Mutating a minibinder against Clostridium FliJ

The target was the flagellar protein FliJ from Clostridium.

Target sequence: MKGFKFKLQKLLDIRMDKEEQCKVVFQTAQNEKKLTEDTLNNFKNQYVKYREPKREDSIIEKKIKNNYLNILNIRIRDTEVELKEKEEVVEERRIELITTQVERKTVEILKDKRKDEFIKMQDKLEQNFIDELALYSYIRKLERR

Starting binder sequence: MLLDIDMSGMSPKTKRILRAKQKPRRQLIDFIDETGIDDPDEVEEVINAFDEATREEIKRIRS

In silico complex, binder last:
Amino acid sequence: MKGFKFKLQKLLDIRMDKEEQCKVVFQTAQNEKKLTEDTLNNFKNQYVKYREPKREDSIIEKKIKNNYLNILNIRIRDTEVELKEKEEVVEERRIELITTQVERKTVEILKDKRKDEFIKMQDKLEQNFIDELALYSYIRKLERR
Amino acid sequence: MLLDIDMSGMSPKTKRILRAKQKPRRQLIDFIDETGIDDPDEVEEVINAFDEATREEIKRIRS
Repeated sequence: MKGFKFKLQKLLDIRMDKEEQCKVVFQTAQNEKKLTEDTLNNFKNQYVKYREPKREDSIIEKKIKNNYLNILNIRIRDTEVELKEKEEVVEERRIELITTQVERKTVEILKDKRKDEFIKMQDKLEQNFIDELALYSYIRKLERR
Repeated sequence: MLLDIDMSGMSPKTKRILRAKQKPRRQLIDFIDETGIDDPDEVEEVINAFDEATREEIKRIRS
């Protein structure tokens, strides 16, 4: 761990930042879709509310309600088109996020491989040093006789 | 990479998996260029790591 330096660390840092940006963009698209869903649900609830007949409505009041229901139908249709467009944007942002996640993970896999190679080399150097000490100790025992 | 596939009638989860696999070969080439790696053996390592990362992401989506 100490002494290990990864050649592509700057690239990894850049890709991590890009991934974070793509997460925010994806979350923003999801929130915009949610707002459109809520708007659509509100229009549909208003349509149900005003479609119910009321005994006390005058001829004028019924005409105003019918005009409003016609406007609501147009708004509902338009909002359904908008929602479909928002769904497509969400999917596009999802694909972009997945793309950045694969790229970041690619660099992480490379870093893990280099780290393992570094650890194996450190272990080999330590073992060679231990073996040299054992040989030196054995030689010293032979010389004392 | 994956061939173009008619995706009509597929579930949203299956479509996401196939789109992830259809990641353009140009994006992989552009990514390798960004690494600055020219050595053929090192380029092969990047390609293998990219393939492994792709397989891991596909597993994550399916789970």

All structures were modelled, and every effect on binding was predicted by evaluating those modelled interfaces, not measured.

Variant 1. Mutating the binder with F31I, E34P and E56S lowered predicted affinity. F31 had rested against target E103, T106 and V107, while E34 and E56 had formed salt bridges with target R15 and K105. The variant could not be placed reliably. Lost charges, a smaller hydrophobic group or a helix-straining proline could each have contributed. The starting design remained the current lead.

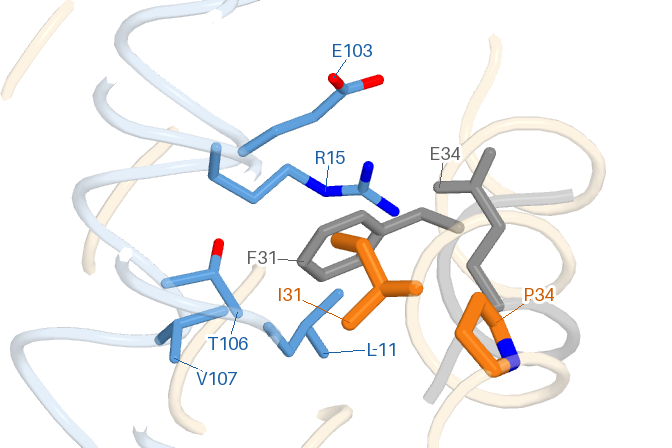
F31I and E34P near target L11, R15, E103, T106 and V107, with old side chains gray, new ones orange and target residues blue. The close-ups each come from a single predicted structure, whose polar contacts are dashed; some don't hold up in repeat predictions, and the text doesn't count them.

Variant 2. With K23N, in the binder's first helix, computed binding went up. Neither lysine nor asparagine made lasting contact with FliJ, but binder E42 gained a salt bridge to target K7, so the benefit was probably indirect. This variant became the current lead.

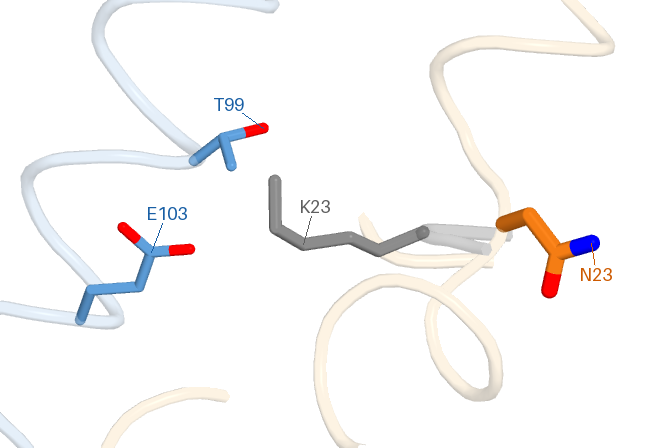
K23N with target T99 and E103.

Variant 3. P24Q was predicted to destabilize the complex severely. The first-helix proline had no persistent target contact, yet the variant lacked a dependable binding mode. The contacts offered no explanation, and the mutation was dropped.

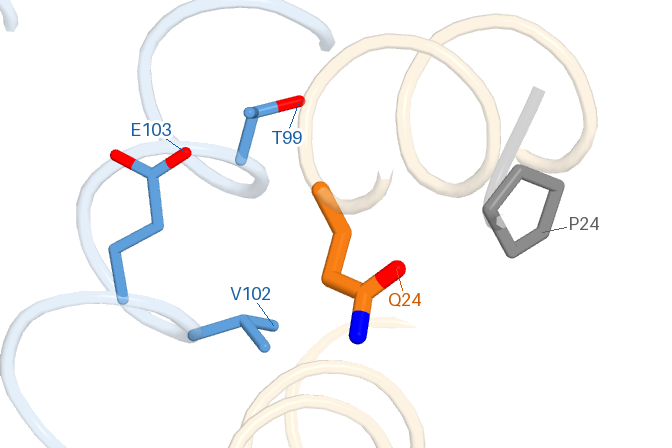
P24Q laid onto the earlier design's pose, with target T99, V102 and E103.

Variant 4. Combining P24Q, F50H and E52Q raised predicted affinity. In the second helix, F50 had leaned on target V102, whereas H50, with its polar ring, hydrogen-bonded to target T106. Q52 kept the contact with target I109, and Q24 made no regular contact. Binder R16 gained a salt bridge to target E91 and contact with I98. Binder F31 traded target E103 and T106 for L110, and binder Q27 lost its packing against target T99. No mutation could be credited alone, but P24Q was evidently tolerated in this company. All three entered the current lead.

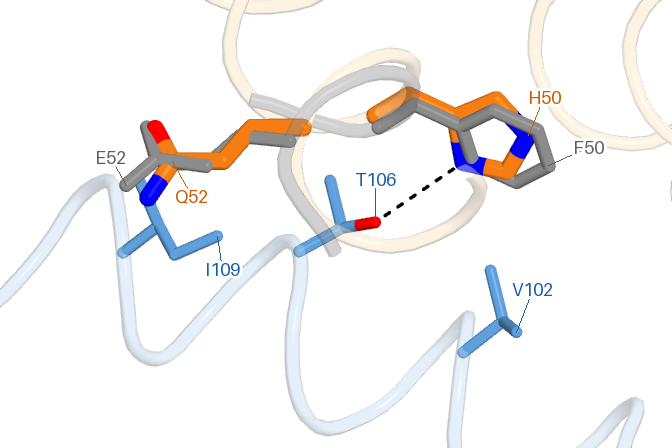
F50H and E52Q with target V102, T106 and I109.

Variant 5. E45R, Q52R and A53R together made the binder far less likely to bind, by the model. Second-helix E45 had formed salt bridges with target K113 and R114, Q52 had touched target I109, and A53 had sat against target K105 and T106. No convincing complex emerged, plausibly because bulky positive side chains now faced an already positive surface.

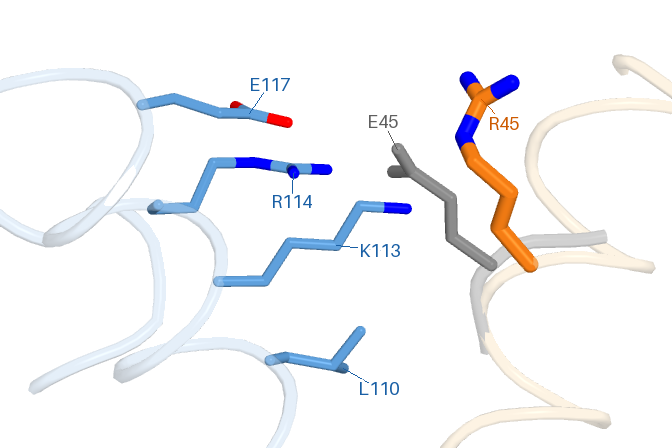
E45R laid onto the earlier design's pose, with target L110, K113, R114 and E117.

Variant 6. Computed binding fell sharply with E45D, Q52L and R60V. D45 kept the salt bridges to target K113 and R114, and L52 still met target I109. V60 gave up only glancing contacts with target I98 and Q101, and binder R16 lost its contact with I98. These modest changes did not account for so large a drop.

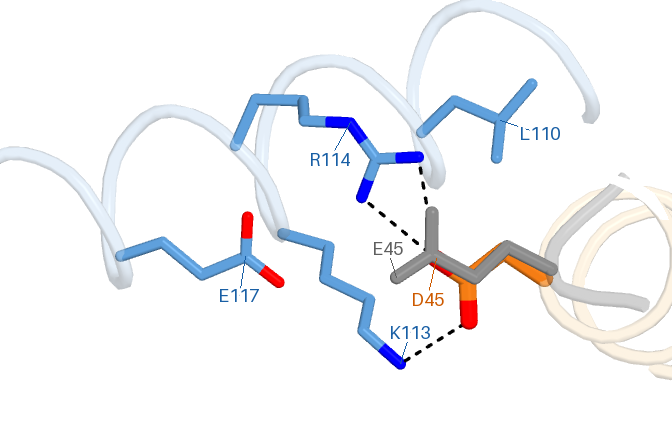
E45D with target L110, K113, R114 and E117.

Variant 7. Q22N gave a much lower predicted affinity. Q22, in the first helix, had not engaged FliJ consistently, and the variant's placement was uncertain. Asparagine suits helices less well than glutamine, but the contacts revealed no cause.

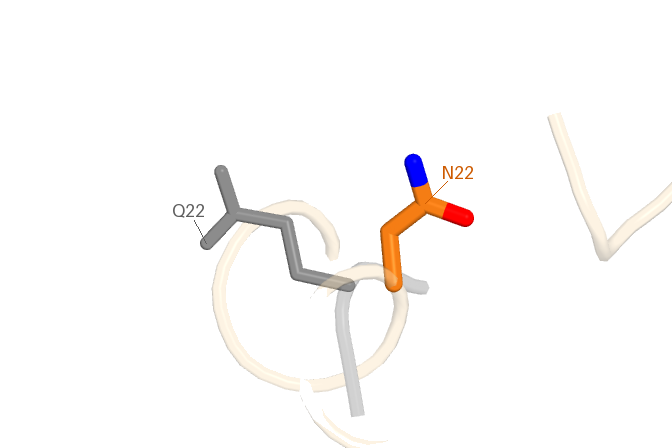
Q22N, with no target residue close enough to draw.

Variant 8. The set E45K, Q52E and E56M was predicted to destabilize the complex greatly. It reversed the charge facing target K113 and R114, put an acid beside hydrophobic target I109, and removed the partner of target K105. The model found no reliable arrangement, and the three effects could not be separated.

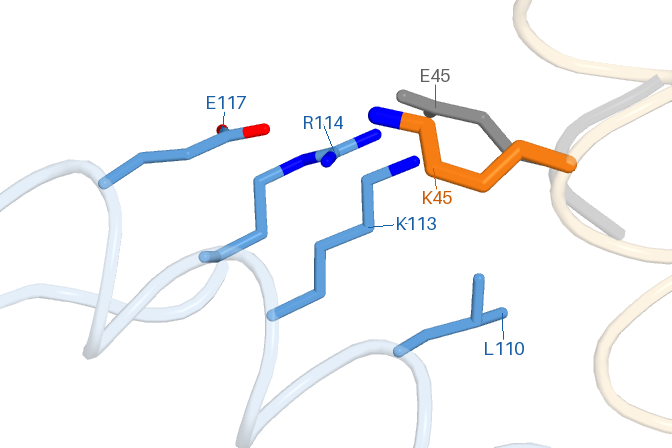
E45K laid onto the earlier design's pose, with target L110, K113, R114 and E117.

Variant 9. D4P left computed binding essentially unchanged. Neither residue at this binder loop position held any contact with FliJ, and loops often accommodate proline. The current lead kept D4.

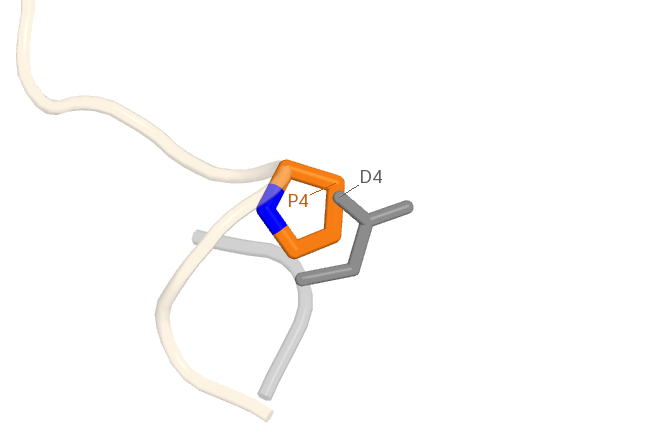
D4P, with no target residue close enough to draw.

Variant 10. With E45I alone, the binder was much less likely to bind, by the model, and could not be positioned with confidence. Isoleucine cannot form glutamate's salt bridges to target K113 and R114. This isolated mutation suggested that the acid was valuable despite the like charge of nearby target E117.

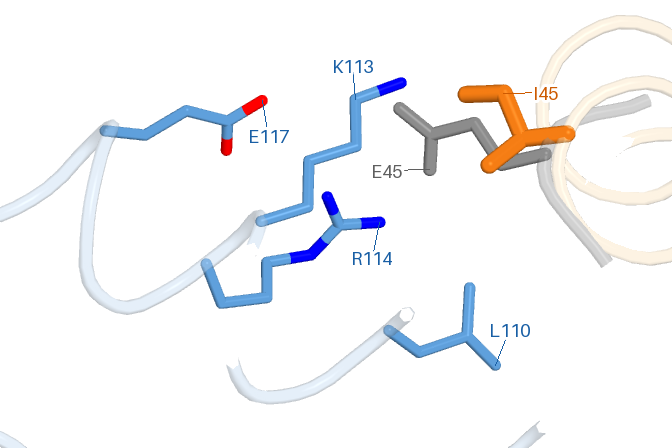
E45I laid onto the earlier design's pose, with target L110, K113, R114 and E117.

Variant 11. Predicted affinity was far lower with R16H, I37Y and E45R. First-helix R16 had paired with target E91 and lain against R94 and I98, while I37, in a binder loop, had no regular partner. No well-defined complex formed in the model. Shorter, mostly neutral histidine and the reversed charge at position 45 were both plausible causes.

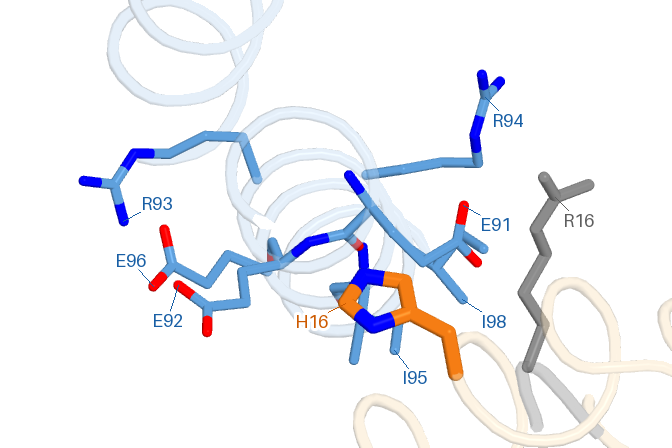
R16H laid onto the earlier design's pose, with target residues including E91, R94, I95 and I98.

Variant 12. T54L sent computed binding steeply down. Second-helix T54 had only grazed target V102, and the variant had no trustworthy placement. The larger leucine may have crowded the interface or the binder's own fold, though the contacts did not establish this.

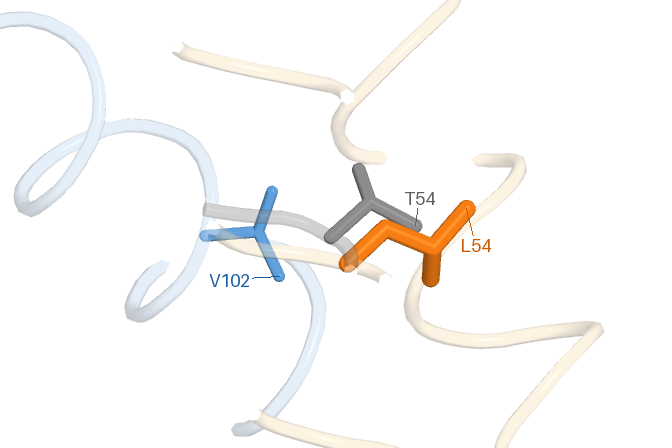
T54L laid onto the earlier design's pose, with target V102.

Variant 13. Together, R16H, E42S and I61E were predicted to destabilize the complex strongly, leaving its geometry unresolved. They removed the side chains that formed salt bridges with target E91 and K7, and put a charge where I61 had brushed hydrophobic target I98. Any of these could have hurt.

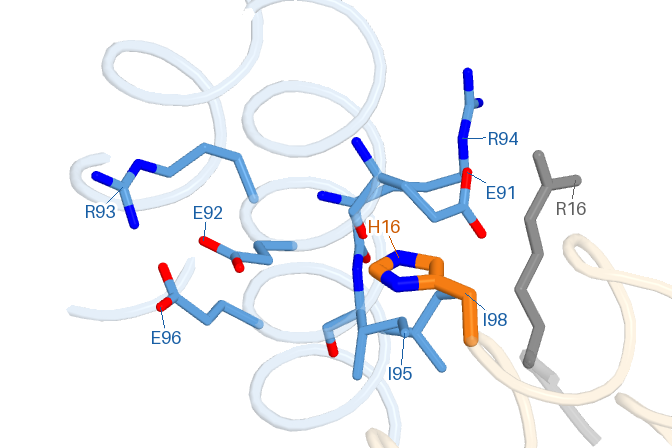
R16H laid onto the earlier design's pose, with target E91, R94, I98 and their neighbors.

Variant 14. R16N by itself lowered predicted affinity drastically. Asparagine retained none of arginine's interactions with target E91, R94 and I98, and binder Q27 lost a hydrogen bond to the backbone of target T99. Consistent with the histidine variants, this position seemed to need arginine's reach, its charge or both.

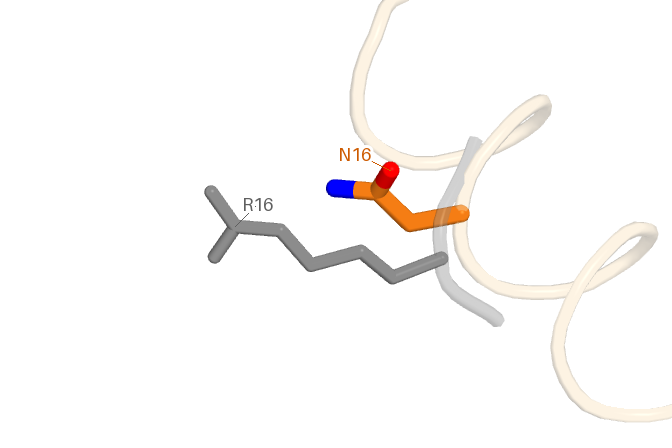
R16N, with the old binder laid onto the new pose and no target residue close enough to draw.

Variant 15. By the model, E57S made binding far less likely. Second-helix E57 had nestled against target I98 and V102, whereas serine merely skimmed these residues, Q101 and K105. Binder A49 gained contact with target T106, but binder R16 lost target E91 and R94. Glutamate's longer side chain probably helped seat the binder.

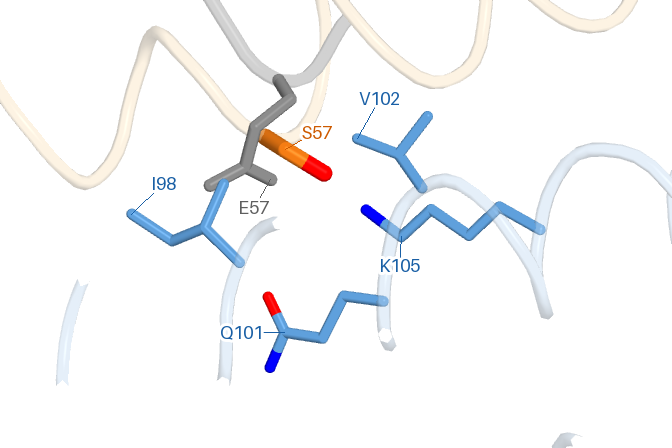
E57S with target I98, Q101, V102 and K105.

Variant 16. K21L was predicted to stabilize the complex. The first-helix lysine had no lasting partner, while leucine lightly contacted target I98, T99 and V102, a largely nonpolar patch suited to it. Binder R16 left target E91 and R94 and formed a salt bridge with E88, and binder K13 paired with E91. This rearrangement may have mattered as much as leucine's own contacts. The variant became the current lead.

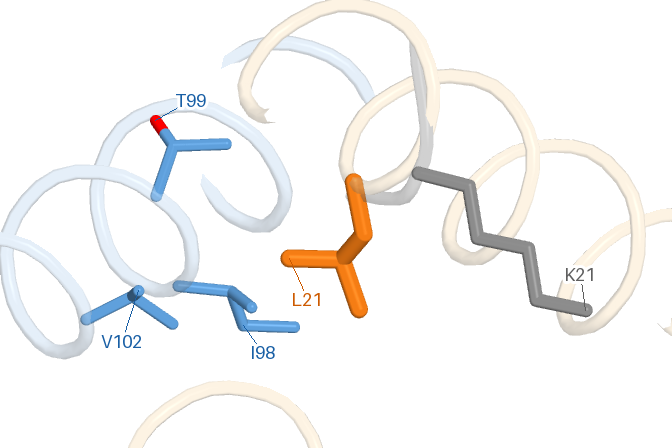
K21L with target I98, T99 and V102.

Variant 17. Predicted affinity stayed about the same with K13S. First-helix K13 had formed salt bridges with target E87 and E91, while serine hydrogen-bonded to E91. A polar contact apparently sufficed here. The current lead kept K13.

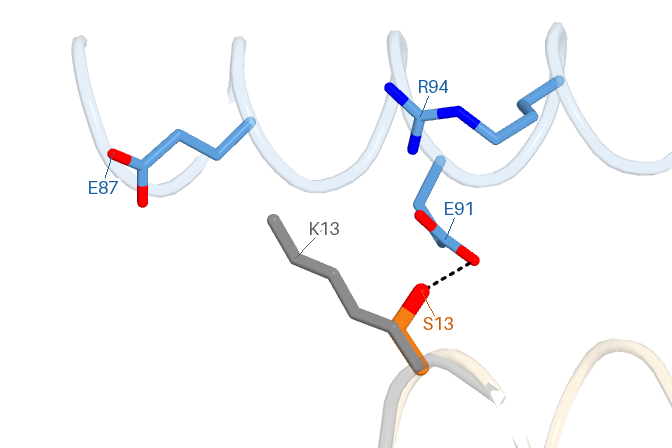
K13S with target E87, E91 and R94.

Variant 18. V43I made no appreciable difference to computed binding. Neither side chain at this second-helix position engaged FliJ persistently, and the conservative mutation was not carried forward.

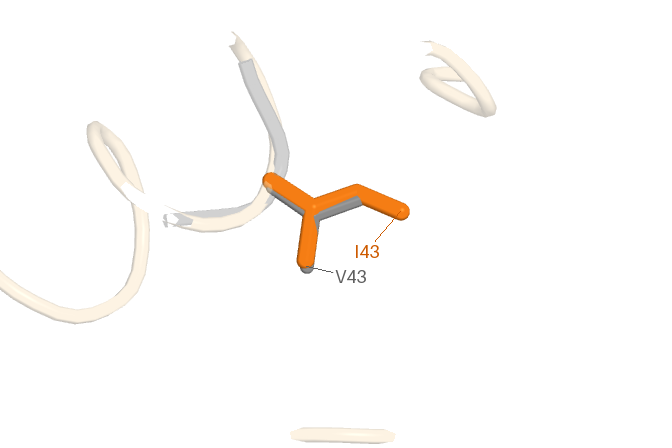
V43I, with no target residue close enough to draw.

Variant 19. M1N left the binder about as likely to bind, by the model. Both methionine and asparagine at its amino terminus lacked stable target contacts, and M1 stayed.

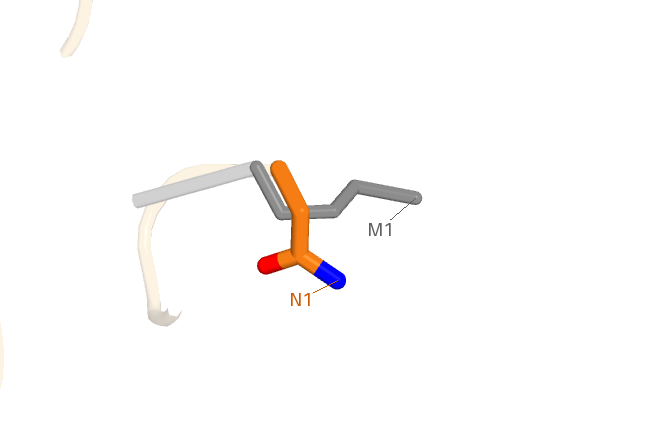
M1N, with no target residue close enough to draw.

The best design was variant 16, carrying K21L, K23N, P24Q, F50H and E52Q. Its predicted affinity was far higher than the starting design's, and its interface was modelled with confidence.

Final binder sequence: MLLDIDMSGMSPKTKRILRALQNQRRQLIDFIDETGIDDPDEVEEVINAHDQATREEIKRIRS

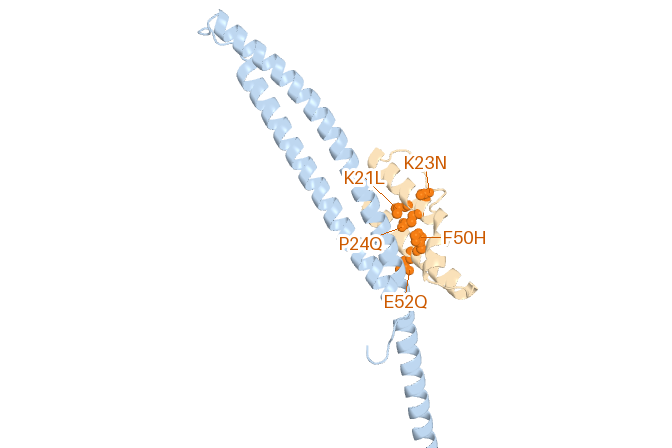
The final complex, with the target pale blue, the binder pale orange and side chains that differ from the start as orange spheres.

Against FliJ, the predictions favored complementary charges on either side of a largely nonpolar center. Single mutations best supported three binder residues: glutamate at 45, facing target K113 and R114; arginine at 16, reaching the acidic patch of target E88 and E91; and glutamate at 57, lying across target I98 and V102 and finally pairing with K105. Leucine was preferred over lysine at binder position 21, near the same nonpolar patch, while position 13 accepted lysine or serine.

The final model also placed binder I17 against target I98, F31 against T106 and V107, V46 and A49 against L110, Q52 against I109, and small A53 against V102 and K105. Binder H50 hydrogen-bonded to target T106, Q24 to the backbone of target T99, and E34 paired with target R15. None of these was shown to help in isolation.

The predictions argued against a positive or hydrophobic residue at binder position 45, shorter side chains at 16 or 57, and leucine at 54. They also called for care with first-helix positions 22 to 24, where mutations changed computed binding even without direct target contacts.